Interviewer: The target is a CBS domain-containing protein from Clostridiaceae.

Target sequence: MLVKTIILPKKDLITVTSDTTIGRALEIMDQNKFLSIPVVDGEYFKGSIAQDIIYKFYFEKGADKKSLLEDFSVSHLLTKSIPKINLYEEVEKAVGLLEETHVSFVAVVDEFDKFVGILTHHAVFEQYTNVFGLNKGERMAVTAYDVPGQISRLSKILTENQADIISFVVIDPKSVTDVREIVVRMKTKNLEIIKEKVKAAGFKVV

Starting minibinder sequence: MSDEDEVELLAENLSGEDFEEAILSYRDPKRLQRFVNRYSPDGNRNYSDEALERFARALLRRLLKLLRSVKRR

Modelled complex:
């Protein structure tokens, strides 16, 4: 799955520029209840500015409040270490960046380094919901020994009992080589009967 | 154990079905608050934004492990 499918696009974002005053940036954050804002100059991502960084600067300088808010721009307090990822990268890589760097978002760019949007935790969870059909039909999870034909055996039981399969996901537990987890979502009125037949066939229903 | 530690541990140990329900609850702060409270001693805590952020980060770690483990064939 590509990053381009789950971005919050630039056109739907509130951003500021490097030349925006710190006072104006803080006002925008307060009005929208944001803790940070993307900084974009024309078509290019520059970083972010965070409310707590502004307050820390203010406390450390000890100068007149109005002077600090009006005389300094976003460029002075810019956080440049926000990760960037290309539109055509896999979502898994973006999830890794979000997890590893503890940022609130990853900047998304095209092949010319032009800013096209951001990727957030919310977008990742939403896409997981859509791809795996969460909240649709009935869920059954099983563990099975990793031997030939187990997927075929399970699929046959489901089909013979008129389960309409929505999703069928095989999880390879890298720490245990003998056992797989299989998660199935299906439309059926006979879930308990199906579970019993699956157990009778030697699968462990979890 | 702090509230933050409790909810992080909860996220790490959710069953597959409860993990999926946690993901479904993330969009709505009130729904997420109710979800986490199902596992609290009182059922009536007001978890801070920091606690819920740590919960969400733990869910993200599990999702990353899941995505790395998935074979779609």
């Amino acid at each position: 799955m590509l990053v381009k499918t789950i971005i919050l696009p630039k056109k739907d974002l509130i951003t500021v520029t490097s030349d925006t005053t710190i006072g104006r940036a803080l006002e925008i954050m307060d009005q929208n209840k944001f803790l940070s804002i993307p900084v974009v100059d024309g078509e290019y991502f520059k970083g972010s500015i965070a409310q707590d960084i502004i307050y820390k600067f203010y406390f450390e300088k000890g100068a007149d409040k109005k002077s600090l808010l009006e005389d300094f721009s976003v460029s002075h307090l810019l956080t440049k270490s926000i990760p960037k990822i290309n539109l055509y990268e896999e979502v898994e890589k973006a999830v890794g960046l979000l997890e590893e760097t503890h940022v609130s978002f990853v900047a998304v760019v095209d092949e010319f380094d032009k800013f096209v949007g951001i990727l957030t935790h919310h977008a990742v969870f939403e896409q997981y919901t859509n791809v795996f059909g969460l909240n649709k039909g009935e869920r059954m999870a099983v563990t099975a020994y990793d031997v030939p034909g187990q997927i075929s055996r399970l699929s046959k039981i489901l089909t013979e009992n008129q389960a309409d399969i929505i999703s069928f996901v095989v999880i390879d537990p890298k720490s245990v080589t003998d056992v797989r987890e299989i998660v199935v979502r299906m439309k059926t009125k006979n879930l308990e009967i199906i579970k019993e037949k699956v157990k009778a066939a030697g699968f462990k229903v979890v | 154990m702090s509230d933050e530690d409790e909810v992080e541990l909860l996220a790490e140990n959710l069953s597959g079905e409860d993990f999926e329900e946690a993901i479904l609850s993330y969009r709505d702060p009130k729904r997420l608050q109710r979800f986490v409270n199902r596992y609290s001693p009182d059922g009536n805590r007001n978890y801070s934004d920091e606690a819920l952020e740590r919960f969400a980060r733990a869910l993200l770690r599990r999702l990353l492990k899941l995505l790395r483990s998935v074979k779609r064939r």

Designer: All structures and shifts in binding here are computed predictions, with no measurement to confirm them.

Interviewer: What does R27E+L63E do to the binder?

Designer: It is predicted to bind more weakly. Helix 2 has a charge reversed and helix 4 trades a hydrophobic side chain for an acid. Neither version has a reliable placement on the target, so the cause is unclear. The starting sequence remains the working design.

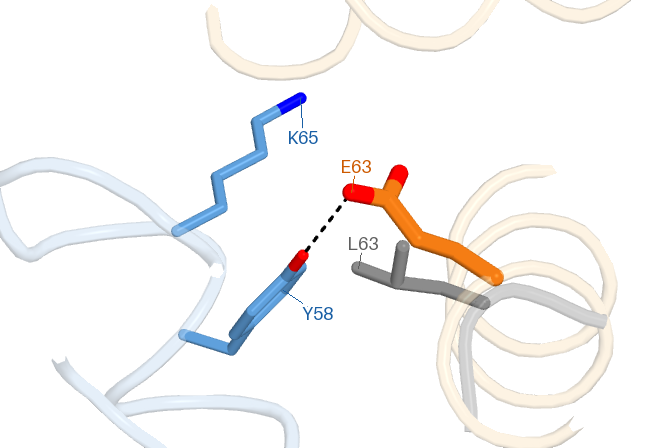
L63E near target Tyr58 and Lys65, with the old binder laid onto the new pose, the old side chain gray, the new one orange and target residues blue. Only one of the repeated predictions is pictured each time, with dashes for its possible hydrogen bonds; the description keeps to bonds found in a majority of the models.

Interviewer: And E50K, in helix 4?

Designer: Predicted binding is about the same. Reversing this charge leaves the binder's placement uncertain, and the mutation is dropped.

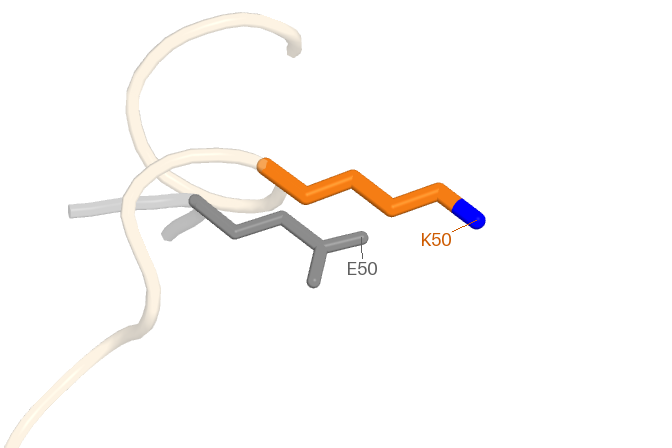
E50K, with no target residue close enough to draw.

Interviewer: What about L67I?

Designer: It comes out roughly level in the prediction. Moving the branch in this helix 4 side chain still yields no dependable complex, so leucine stays.

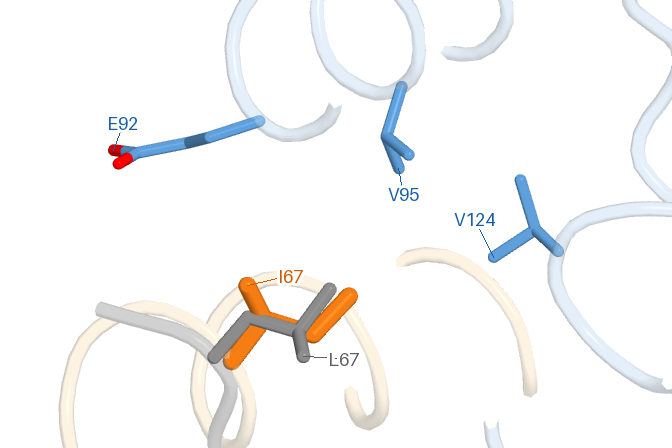
L67I near target Glu92, Val95 and Val124.

Interviewer: How does E20T fare?

Designer: The predicted effect is negative. Threonine removes a charge from helix 2, but there are no trustworthy contacts to interpret at this step. Glutamate stays.

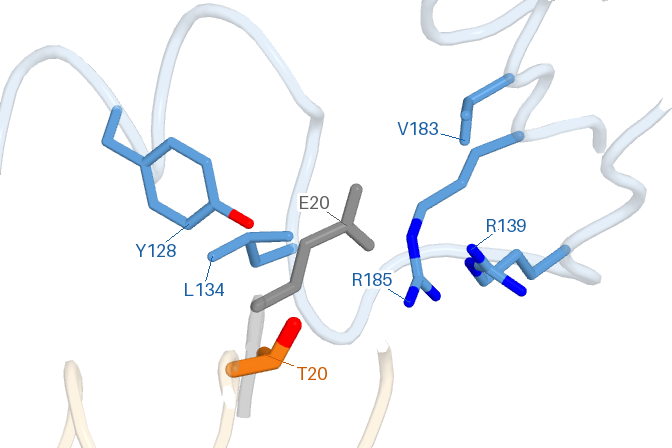
E20T near target Leu134, Arg139 and Arg185.

Interviewer: What happens with L67M+V70Q?

Designer: It is predicted to bind more tightly and becomes the working design. The binder now has a credible placement. On helix 4, its flexible Met67 rests against target Val91, Glu92 and Val95, while its Gln70 hydrogen-bonds to the backbone of target Val170, which valine's side chain could not do. Either mutation, or both, could be responsible.

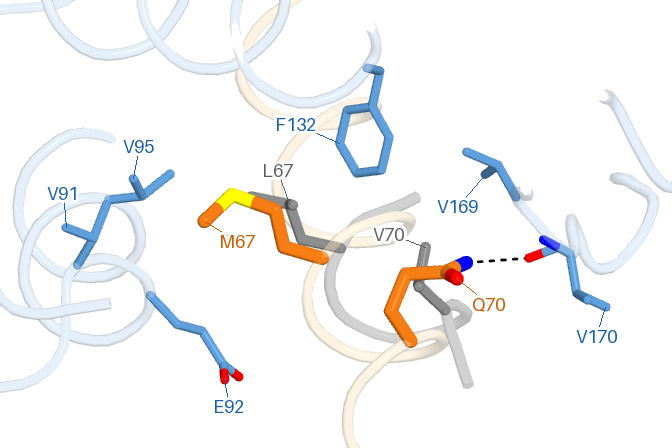
L67M+V70Q near target Val91, Glu92, Val95 and Val170.

Interviewer: And E20S?

Designer: By the model, it is far less likely to bind, and is discarded. Binder Glu20 lies against target Leu134 and forms salt bridges with Arg139 and Arg185. With serine, the placement becomes uncertain. Both serine and threonine are short and neutral, which suggests that these arginines call for glutamate's charge and reach.

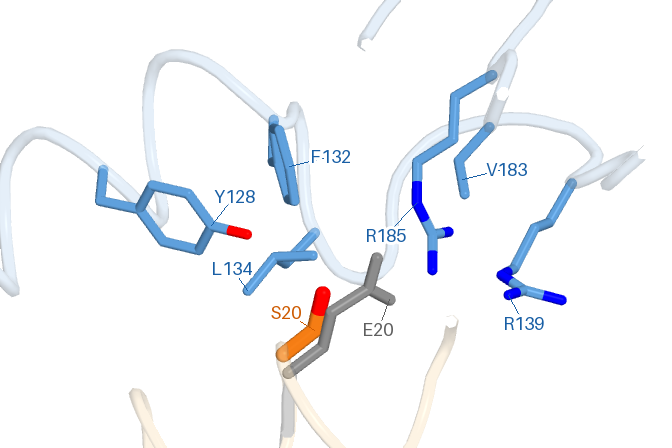
E20S near target Leu134, Arg139 and Arg185.

Interviewer: What about its neighbor, with F19H?

Designer: That comes out behind in the prediction, so phenylalanine stays. Binder Phe19 only grazes target Tyr128, yet the more polar histidine leaves no reliable complex. So faint a contact doesn't explain the loss.

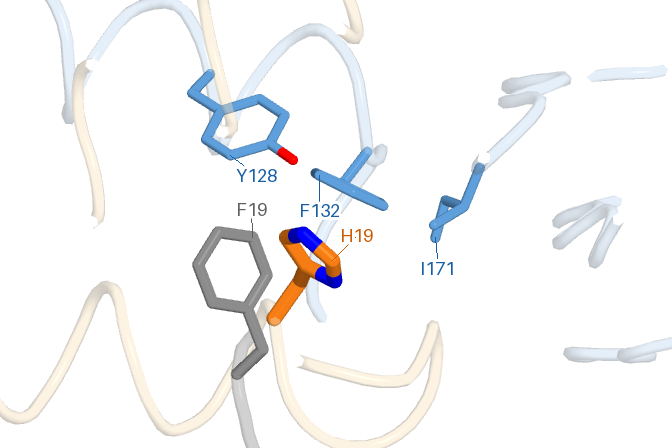
F19H near target Tyr128, Phe132 and Ile171.

Interviewer: How does L59N+L60K do?

Designer: It is predicted to bind far more weakly and is dropped. On helix 4, binder Leu59 touches target Phe125, and binder Leu60 sits among target Val95, Leu98, His121, Val124 and Phe125. The mutant loses its clear placement. An amide and a charge probably suit this largely hydrophobic patch poorly, though their effects can't be separated.

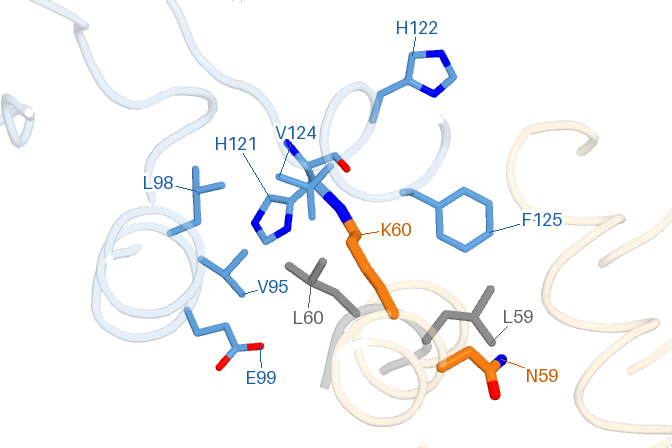
L59N+L60K near target Val95, Leu98, His121, Val124 and Phe125.

Interviewer: And E20S+L60H?

Designer: The predicted effect is strongly negative, and neither is kept. The binder gives up the acid that pairs with target Arg139 and Arg185, and its placement is again uncertain. E20S alone already does great harm, so this says little about histidine at position 60.

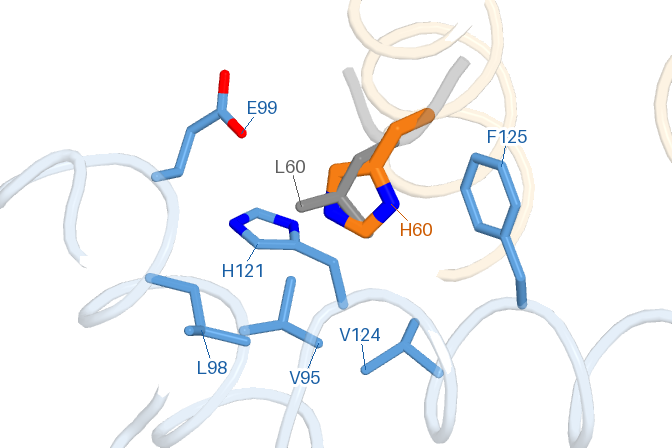
L60H near target Val95, Leu98, His121 and Phe125.

Interviewer: What does Y26F do?

Designer: It comes out far ahead in the prediction and joins the working design. On helix 2, binder Tyr26 touches target His121, His122 and Phe125, whereas phenylalanine packs only against Phe125. Elsewhere, binder Arg27 gains a hydrogen bond to target Asn130, and binder Ala56 meets target His121 and Phe125, although binder Ile23 leaves target Tyr128. Removing the hydroxyl while keeping the ring may let both helices settle better.

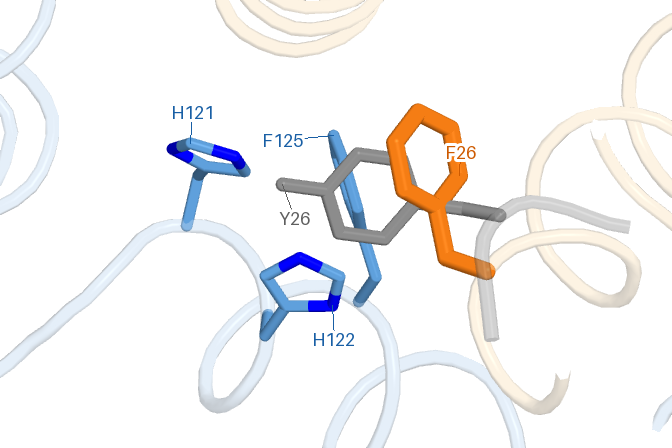
Y26F near target His121, His122 and Phe125.

Interviewer: And F26P at the same position?

Designer: That is predicted to bind much more weakly, so phenylalanine stays. Proline still touches target Phe125, but helix 2 loses other contacts: binder Ile23, Leu24 and Arg27 part from target Leu134, Asn135 and Asn130, respectively. New hydrogen bonds from binder Glu12 and Asn13 to the target backbone at Lys174 and Ser175 apparently don't compensate. Proline lacks the backbone NH that a helix uses and probably distorts this one.

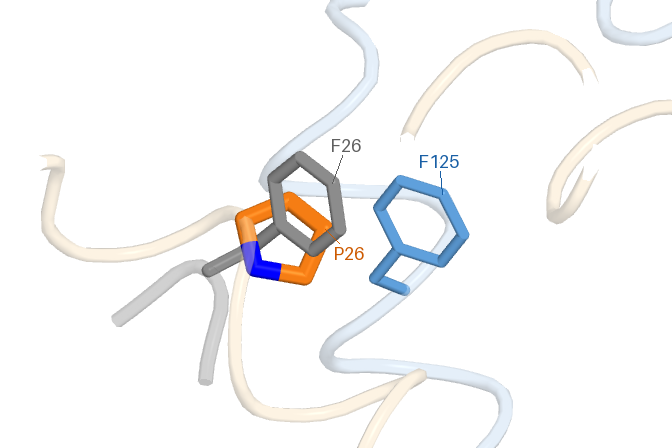
F26P near target Phe125, with the old binder laid onto the new pose.

Interviewer: What about L60T?

Designer: The predicted effect is positive, and it is carried forward. Threonine gives up leucine's broad hydrophobic contact but stays against target His121 and hydrogen-bonds to it. Binder Glu53 gains a hydrogen bond to target Ser104, and binder Arg57 reaches target His121, while binder Leu66 leaves target Tyr128 and Val169. A small polar side chain seems welcome here when it finds a partner, perhaps also letting helix 4 shift.

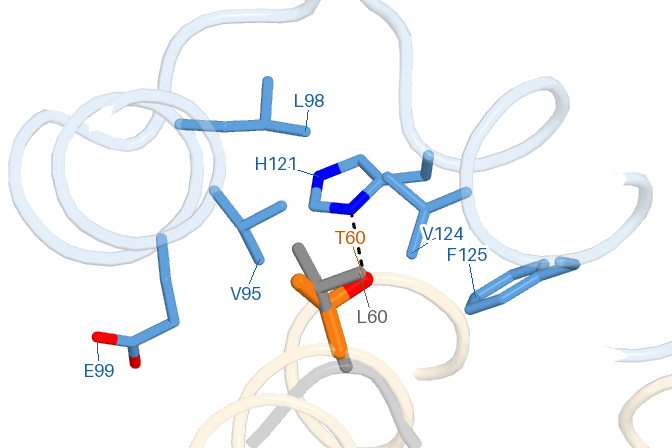
L60T near target Val95, Leu98, His121 and Phe125.

Interviewer: How does R57G fare?

Designer: The prediction is essentially unchanged, and arginine stays. Binder Arg57 leans on target His102 and His121, while glycine only brushes His121. That packing from helix 4 appears to contribute little.

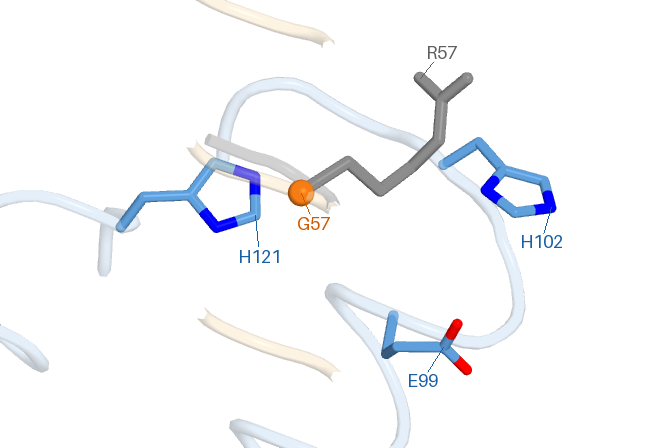
R57G near target Glu99, His102 and His121.

Interviewer: And E53N, one helical turn away?

Designer: It is about as likely to bind, by the model, and isn't kept. The shorter, neutral asparagine loses the hydrogen bond to target Ser104 and just skims target Leu35. That bond may be dispensable because water can satisfy the same groups.

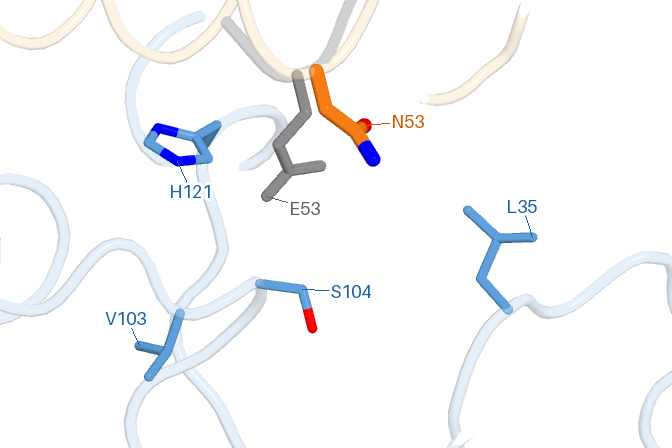
E53N near target Leu35 and Ser104.

Interviewer: What happens with L64S?

Designer: It is predicted to bind more weakly, so leucine stays. From helix 4, binder Leu64 covers target Glu92, Val95 and Gly96, whereas serine touches target Glu99. The salt bridges from binder Arg61 to target Glu99 and binder Arg68 to target Glu92 also vanish, although binder Glu53 and Leu66 gain packing. Leucine's bulk probably fills the space over the target glycine and keeps the neighboring charges aligned.

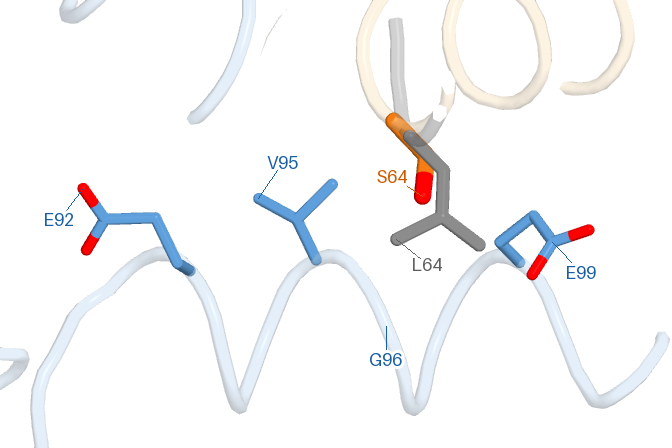
L64S near target Glu92, Val95, Gly96 and Glu99.

Interviewer: What about I23F+F26H?

Designer: The pair comes out far behind in the prediction and is discarded. At binder position 23, the bulkier phenylalanine keeps target Phe125 but exchanges Leu134 for Phe132. Binder His26 retains both the packing against target Phe125 and the backbone hydrogen bond to target His122. Binder Arg27 and Glu53 lose their hydrogen bonds, while binder Phe19 and Met67 gain packing. Extra bulk or a more polar ring may unsettle helix 2, but neither mutation is isolated.

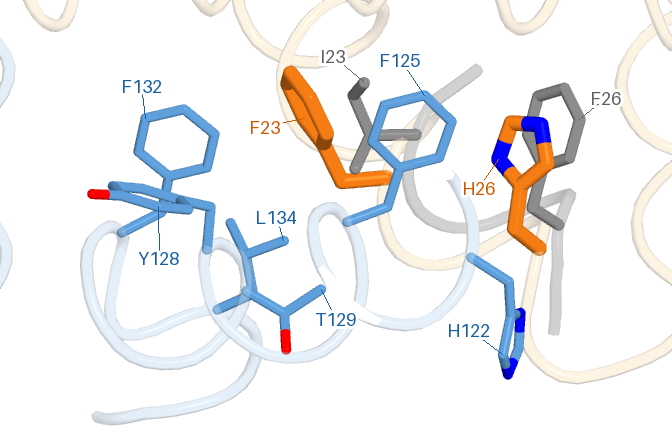
I23F+F26H near target His122, Phe125, Phe132 and Leu134.

Interviewer: And S69Y?

Designer: The predicted effect is about neutral, and serine stays. Binder Ser69, on helix 4, hardly reaches target Asp172, and tyrosine makes only glancing contact with target Val147. The position seems peripheral.

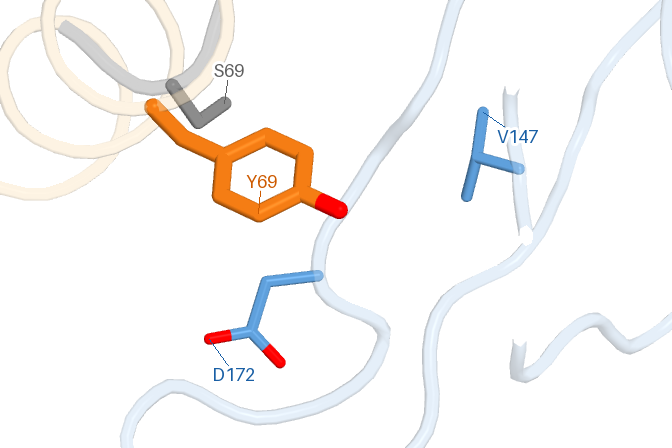
S69Y near target Val147 and Asp172.

Interviewer: Which design is best overall?

Designer: The one carrying Y26F+L60T+L67M+V70Q. It is predicted to bind far more tightly than the start, with a confidently modelled interface.

Final sequence: MSDEDEVELLAENLSGEDFEEAILSFRDPKRLQRFVNRYSPDGNRNYSDEALERFARALTRRLLKLMRSQKRR

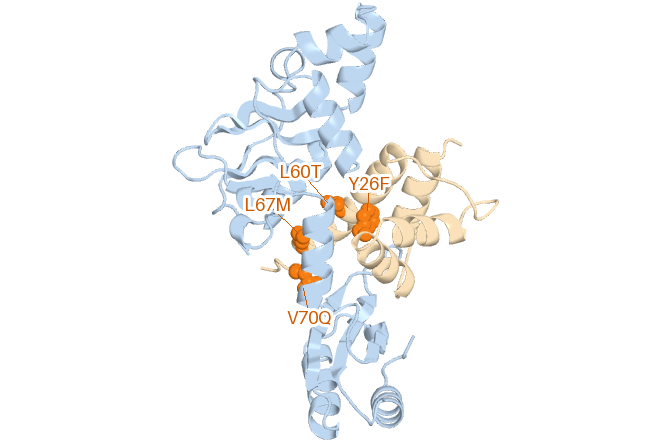
The final complex, with the target pale blue, the binder pale orange and the side chains of Y26F+L60T+L67M+V70Q as orange spheres.

Interviewer: What does this target want from a binder?

Designer: The predictions favor two helices gathered around target Phe125, which is touched by binder Ile23, Phe26, Ala56, Leu59 and Leu63. On helix 2, they favor a nonpolar aromatic ring at 26 and glutamate at 20, facing target Arg139 and Arg185. Binder Arg27 adds polar links to target Glu126 and Asn130.

On helix 4, they favor a small hydrogen-bonding side chain at 60 for target His121, and a bulky hydrophobic one at 64 over target Val95 and Gly96. Binder Met67 and Gln70 are supported only as a pair. Nearby, binder Arg61 pairs with target Glu99, and binder Arg68 and Lys71 with target Glu92, though no step changes them. Binder positions 53, 57 and 69 look tolerant.

The predictions argue against short neutral residues at 20, histidine at 19, proline at 26 and serine at 64, and against the combinations R27E+L63E, L59N+L60K and I23F+F26H.